# Fitting a helical minibinder to the loops of a Naegleria cystatin

A site built largely from loops poses a mixed chemical problem: a binder must cover nonpolar side chains while accommodating polar groups that would otherwise meet water. The target here, a cystatin domain-containing protein from Naegleria, presented such a site to an 88-residue minibinder. All structures and binding effects described below were computed, not measured in the laboratory.

Target sequence: MKPGSIGNEKQADEEVKQVIEAVKGEVEQKLGKTLQKYEPLKYATQVVAGTNYFVKVDTGDDIVHLRIYVHFSGSKQLHGVKTGETATSPIQHF

Starting binder sequence: SNLGLSDEGNEALKRLLLRIIRRQKREVKDALSKVKPGSKDARIYKNILKFLDVLEDYLKEPDARVSYEFLQIFIETSEYIEEFLKSQ

Predicted structure:
């Protein structure tokens, strides 16, 4: 994998589930609502100084893409939310 | 974006960066040996080592080129390592 590039899309696994759970509150605040469904479908990673996760998430009434930065210290920060996506829309840099 | 280096220039730069990364790995491994196993600091050192392995593995690929983006990642990583080691 080339550092600085977004890697291939992967099926959701326990790794990404832990990552998105850590920022769920930030996602809910950004969307202005409590989420009853919050299921990762697919994700890709990008090597930065740490790791960016780009995660396709089913919220029940929408498909969103999250960008989450995970630092070497283990801290996880929500850096972006793209709304109005579809189950088939590809993960792209944002 | 590429740096506009010749193939020979790119290979020379890869060798330089690999030398630096390998020294950084030795320093971090030494620091890791001095902290309590299972501690937060031990976890951070292990995360740094895994990441340095990623950079090293990329640079060892025969056709890999050093990009501006790679240098930014390398510099930011190196600065974090230096600051973290000083804080110990």

The site comprised three stretches of the target: the N-terminus from M1 to G4, the turn from V47 to T51, and the turn from H71 to G74. The binder faced them with helices 2 and 3. Each design was made from and compared with the running best, initially the starting sequence, and its replacements were kept only if it was favored.

## 1. Y58P+Y80L

Binder Y58, in helix 2, lay against target K2 and P3, while Y80, in helix 3, covered target H71 and F72. The double replacement was strongly disfavored by the calculation. No reliable bound arrangement emerged. Proline may have disrupted helix 2, but this design could not separate the two effects.

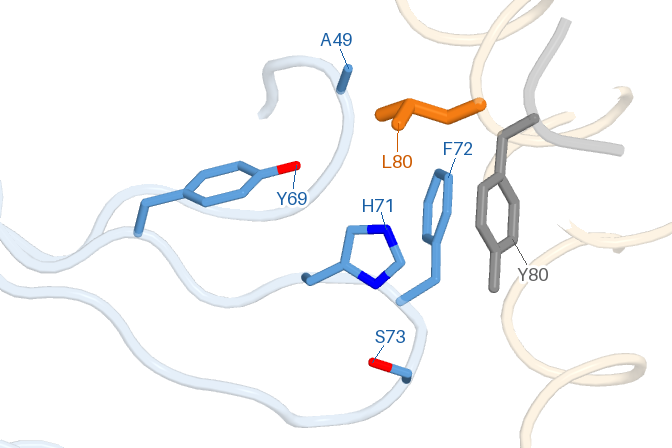
Y80L is shown with the old side chain in gray, the new one in orange, and target A49, Y69, H71, F72 and S73 in blue. Each close-up shows one of several predicted models, with close polar atoms joined by dashes; only those that persist from model to model count as bonds in the text.

## 2. F70M

F70, in binder helix 3, rested on target P3. Methionine was expected to leave affinity essentially unchanged and was not kept. It only grazed P3, while binder F51 gained contact with target A49, suggesting that a ring at position 70 was dispensable.

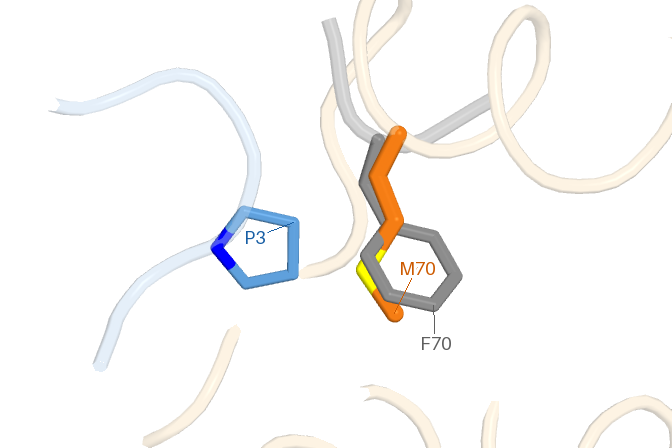
F70M is shown beside target P3.

## 3. Y80V

Valine replaced the binder tyrosine that covered target H71 and F72. The calculation disfavored this design. V80 retained F72 but lost H71, probably because its short side chain could not span both rings.

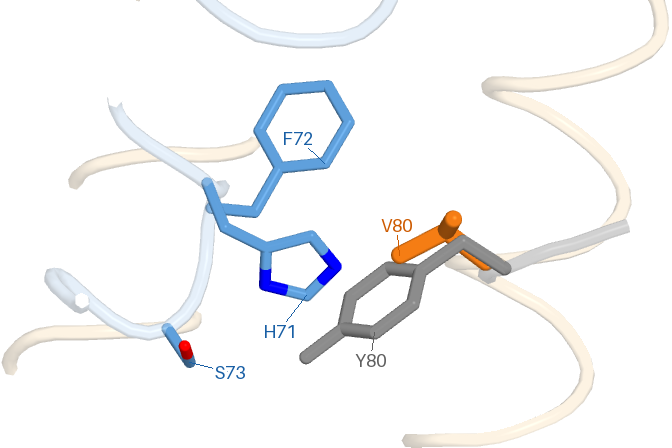
Y80V is shown with target H71, F72 and S73.

## 4. Y80T

The same tyrosine over target H71 and F72 became threonine, a replacement expected to reduce affinity. T80 reached only F72, although binder F51 picked up target A49. A hydroxyl on a short side chain apparently could not substitute for the aromatic ring.

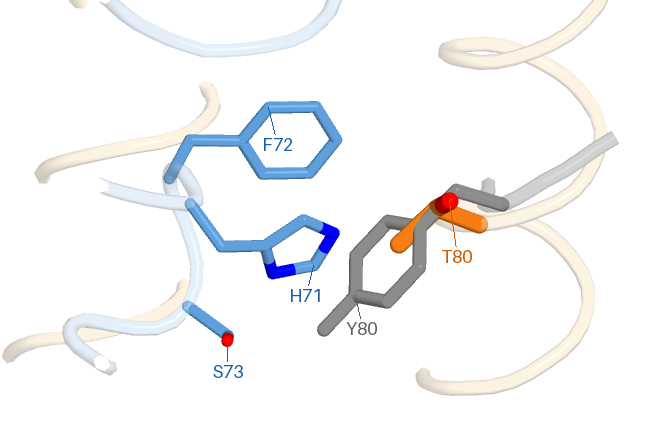
Y80T is shown with target H71, F72 and S73.

## 5. I44Y

Binder I44, in helix 2, sat against target S73. Tyrosine there was disfavored by the calculation. It touched both F72 and S73, and target A49 exchanged its contact with binder E76 for one with F51. The larger ring may have shifted the binder unfavorably despite its extra reach.

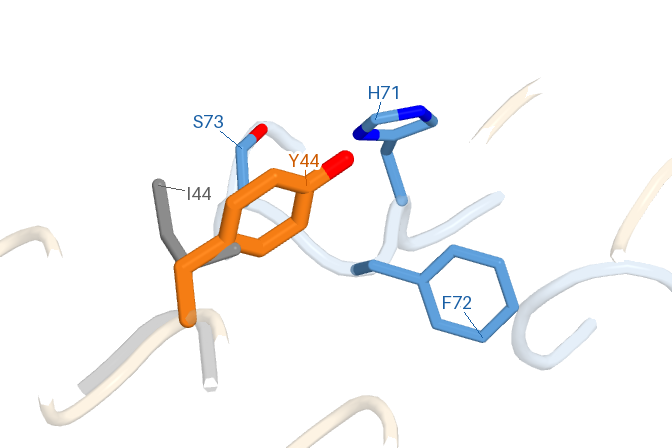
I44Y is shown with target H71, F72 and S73.

## 6. Y58Q

Glutamine replaced binder Y58, whose ring lay along target K2 and P3. Affinity was expected to fall sharply, and the complex could not be modelled with confidence. Because glutamine is well tolerated in helices, the likely cause was loss of the ring, a good partner for proline and the aliphatic part of lysine.

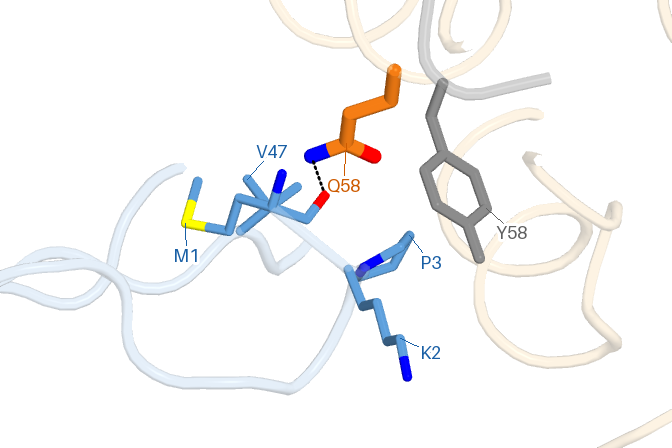
Y58Q is shown with target M1, K2, P3 and V47.

## 7. I44D

Aspartate took the place of the binder isoleucine touching target S73. The calculation strongly disfavored it. D44 scarcely reached S73, and binder L55 lost target P3, although F51 gained target A49. Partly burying a charge without a partner may have compounded the loss of packing.

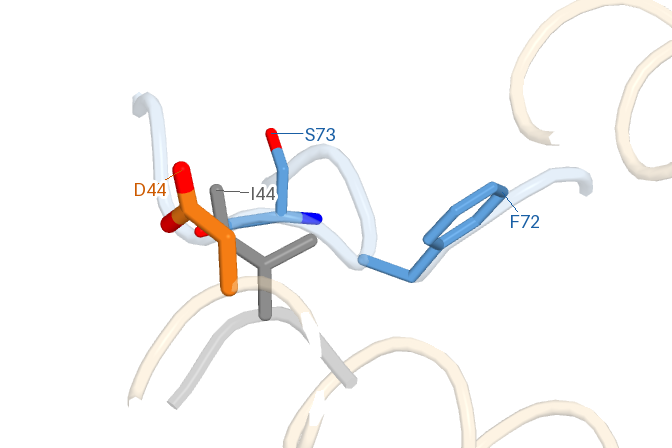
I44D is shown beside target F72 and S73.

## 8. Y80L

Leucine was now introduced alone at binder Y80, the partner of target H71 and F72. It was expected to reduce affinity greatly. L80 kept only F72, and binder E76 lost target A49. All three single replacements here forfeited H71, implying that tyrosine's reach mattered, though the contacts did not clearly explain why leucine fared worst.

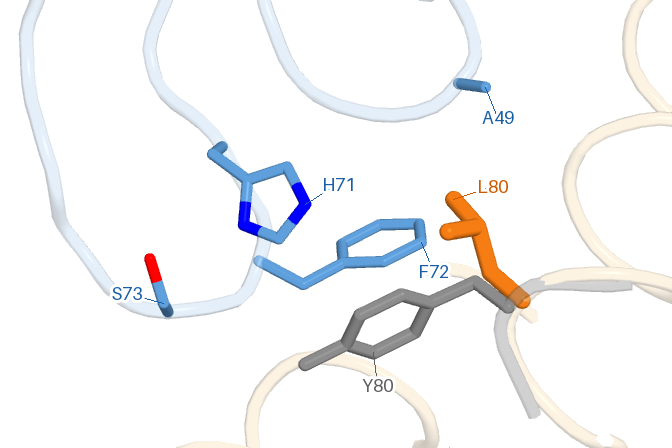
Y80L is shown with target A49, H71, F72 and S73.

## 9. V54D

V54, in binder helix 2, made a nonpolar contact with target V47. Aspartate was disfavored by the calculation. It touched target M1 instead, and binder E76 lost target A49. A carboxylate was probably a poor match for the hydrocarbon surface of V47.

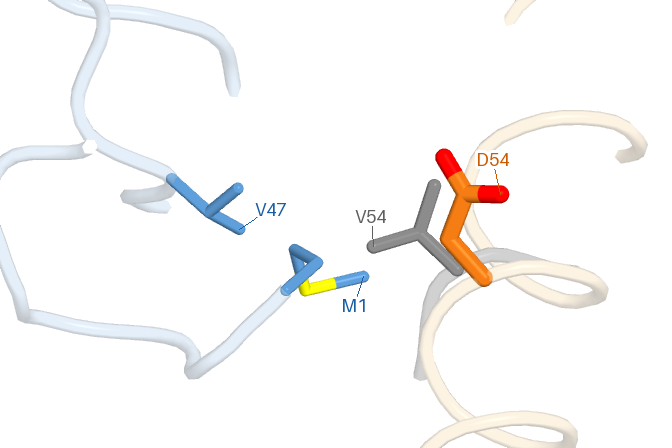
V54D is shown with target M1 and V47.

## 10. I73A

Binder I73, in helix 3, bridged target P3 and V48. Shortening it to alanine was expected to reduce affinity substantially. No dependable binding geometry was found, plausibly because a methyl group left a gap where two stretches of the target met.

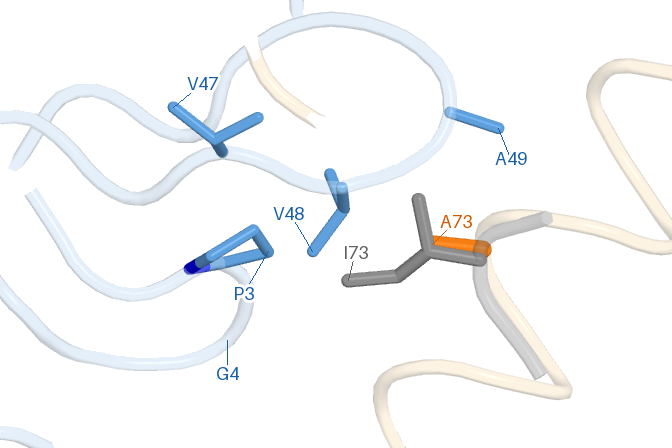
I73A is shown with target P3, G4, V47, V48 and A49.

## 11. T77W

T77, one turn further along binder helix 3, touched target F72. Tryptophan was strongly disfavored by the calculation, and the binder's placement became uncertain. The indole was probably too large for the space beside F72.

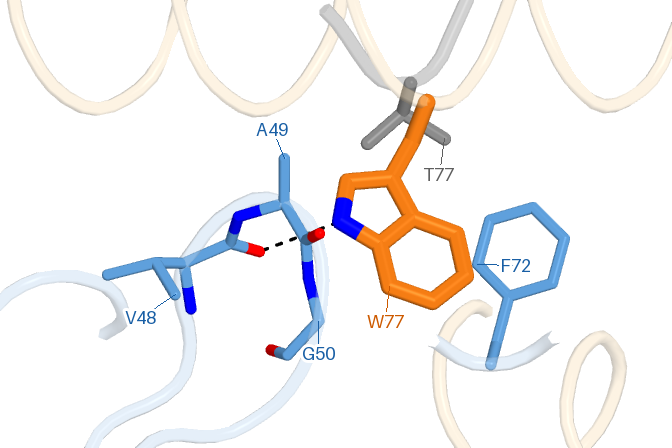
T77W is shown with target V48, A49, G50 and F72.

## 12. F51W

Binder F51, in helix 2, lay among target V47, V48 and F72. Tryptophan was expected to reduce affinity. W51 nevertheless contacted V47, G50, T51 and F72 and formed hydrogen bonds to the backbone of V48 and G50, while binder E76 lost target A49. Accommodating its bulk may have cost more than those bonds returned.

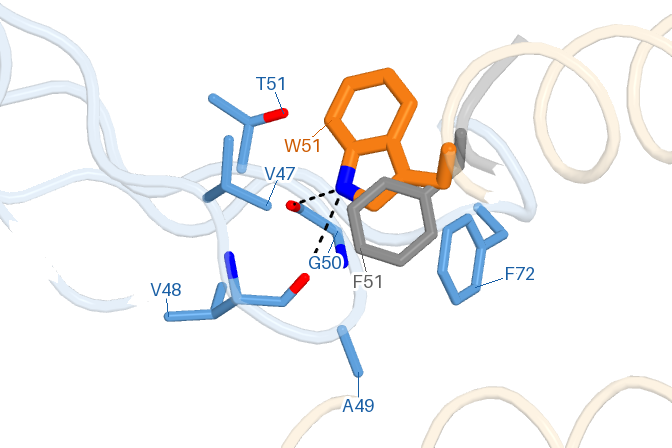
F51W is shown with target V47 through T51 and F72.

## 13. L32K+I44T

Binder L32, in helix 1, had no persistent target contact, whereas I44 touched target S73. The pair was favored by the calculation and became the running best. K32 also lacked a lasting contact, and T44 still met S73, so the contacts did not explain the gain. Small, neutral threonine might suit a serine neighbor better than bulky tyrosine or charged aspartate, but neither replacement could be credited alone.

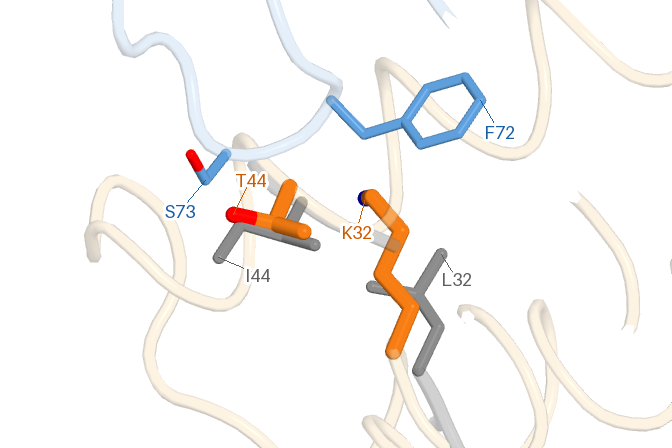
L32K+I44T is shown with target F72 and S73.

## 14. L55Y

L55, in binder helix 2, rested against target P3. Tyrosine was expected to enhance affinity and joined L32K+I44T in the running best. Y55 preserved the P3 contact and added a hydrogen bond to the backbone of target V48, while binder F51 lost its contact with V48. The gain probably came from satisfying a backbone group while still covering the proline.

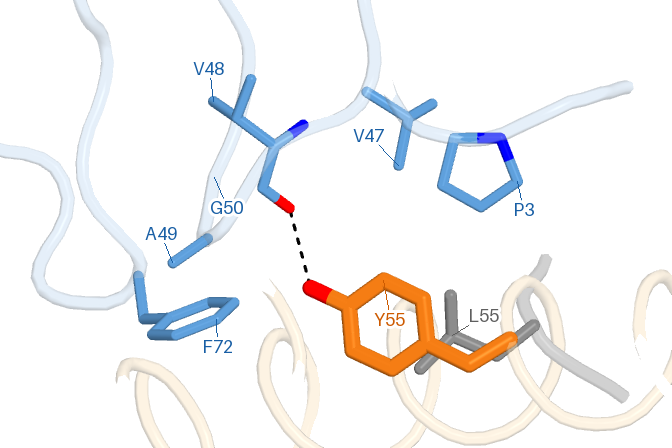
L55Y is shown with target P3, V47 through G50, and F72.

## 15. K40R+I48K

In binder helix 2, K40 only brushed target S73, while I48 lay against target F72. The calculation strongly disfavored the pair and yielded no trustworthy complex. Exchanging a nonpolar neighbor of F72 for a charged one seemed the likelier cause, since K40R was conservative, but neither was tested separately.

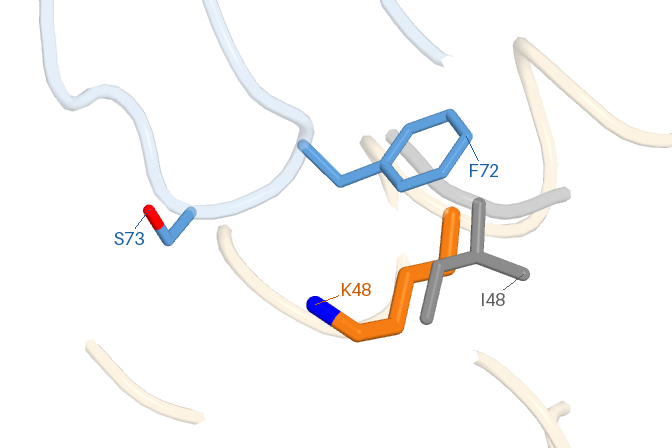
I48K is shown laid onto the earlier design's pose, beside target F72 and S73.

## 16. F51N

In the running best, binder F51 contacted target V47, G50 and F72. Asparagine was favored by the calculation and carried forward. N51 formed hydrogen bonds to the backbone of V48 and G50 and still touched F72. Binder T44 also gained target F72, and binder Y55 gained target V47.

Tryptophan had bonded to the same residues, so the advantage probably lay in doing so compactly, leaving room for neighbors to pack. The two were tested in different backgrounds, however, and the benefit of N51 may have depended on Y55.

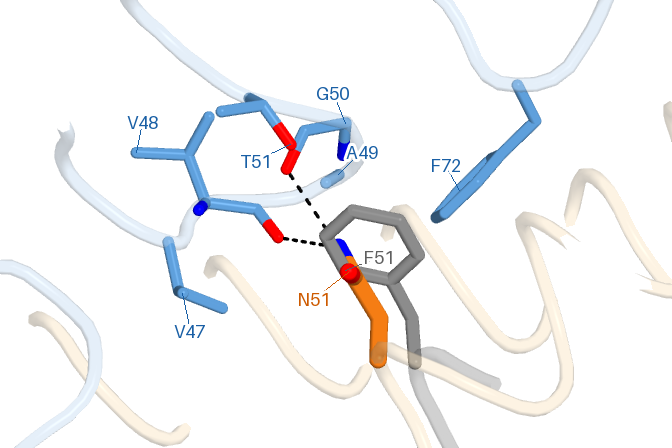
F51N is shown with target V47 through T51 and F72.

## 17. R43L

Binder R43, in helix 2, made only glancing contact with target F72. Leucine was neither favored nor disfavored by the calculation, and the running best stood. L43 merely skimmed F72 and S73, suggesting a position too peripheral to matter much.

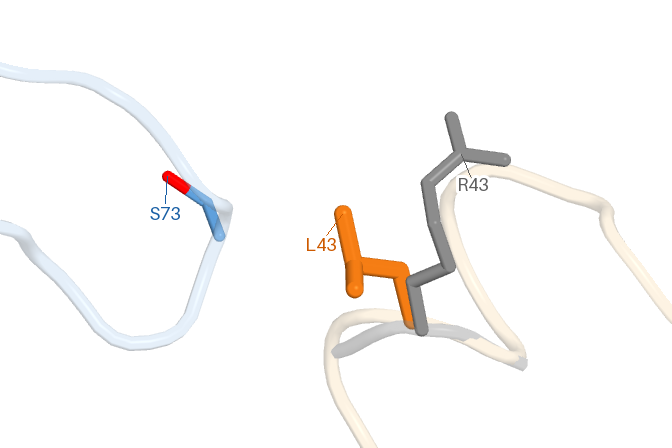
R43L is shown beside target S73.

## What the target wants from a binder

The best design overall carried L32K+I44T+F51N+L55Y. It was strongly favored over the starting design, and its interface was predicted with confidence.

Final binder sequence: SNLGLSDEGNEALKRLLLRIIRRQKREVKDAKSKVKPGSKDARTYKNILKNLDVYEDYLKEPDARVSYEFLQIFIETSEYIEEFLKSQ

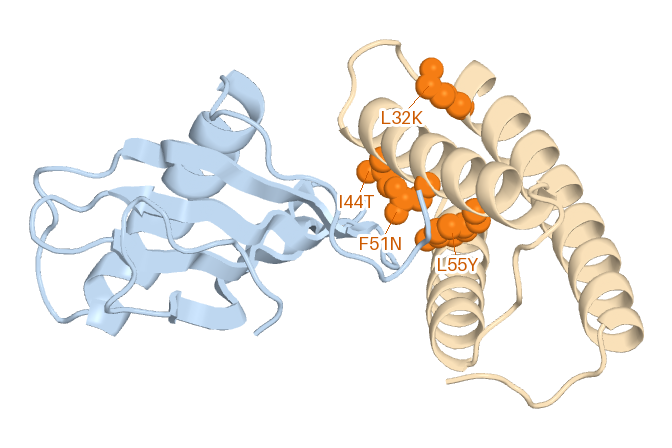
The final complex is shown with the target in pale blue, the binder in pale orange, and side chains that differ from the start as orange spheres.

The predictions favored hydrogen bonds to the target's backbone, surrounded by closely fitted nonpolar packing. Binder N51 and Y55 supplied those bonds to the turn containing V48 and G50, while N47, never varied, bonded to the backbone of target F72. Around target K2, P3, V47 and V48, the preferred binder residues were an aromatic Y58, a nonpolar V54 and a large aliphatic I73, with either phenylalanine or methionine at position 70. Around target H71, F72 and S73, they were a far-reaching aromatic Y80 and a small T77, and, on the evidence of paired replacements, a nonpolar I48 and a compact, neutral T44.

The predictions argued against aspartate at binder positions 44 and 54, extra bulk at 44, 51 and 77, truncation at 73, and loss of the rings at 58 and 80. Added contacts alone did not ensure higher predicted affinity, which appeared to require that each side chain also fit the space available.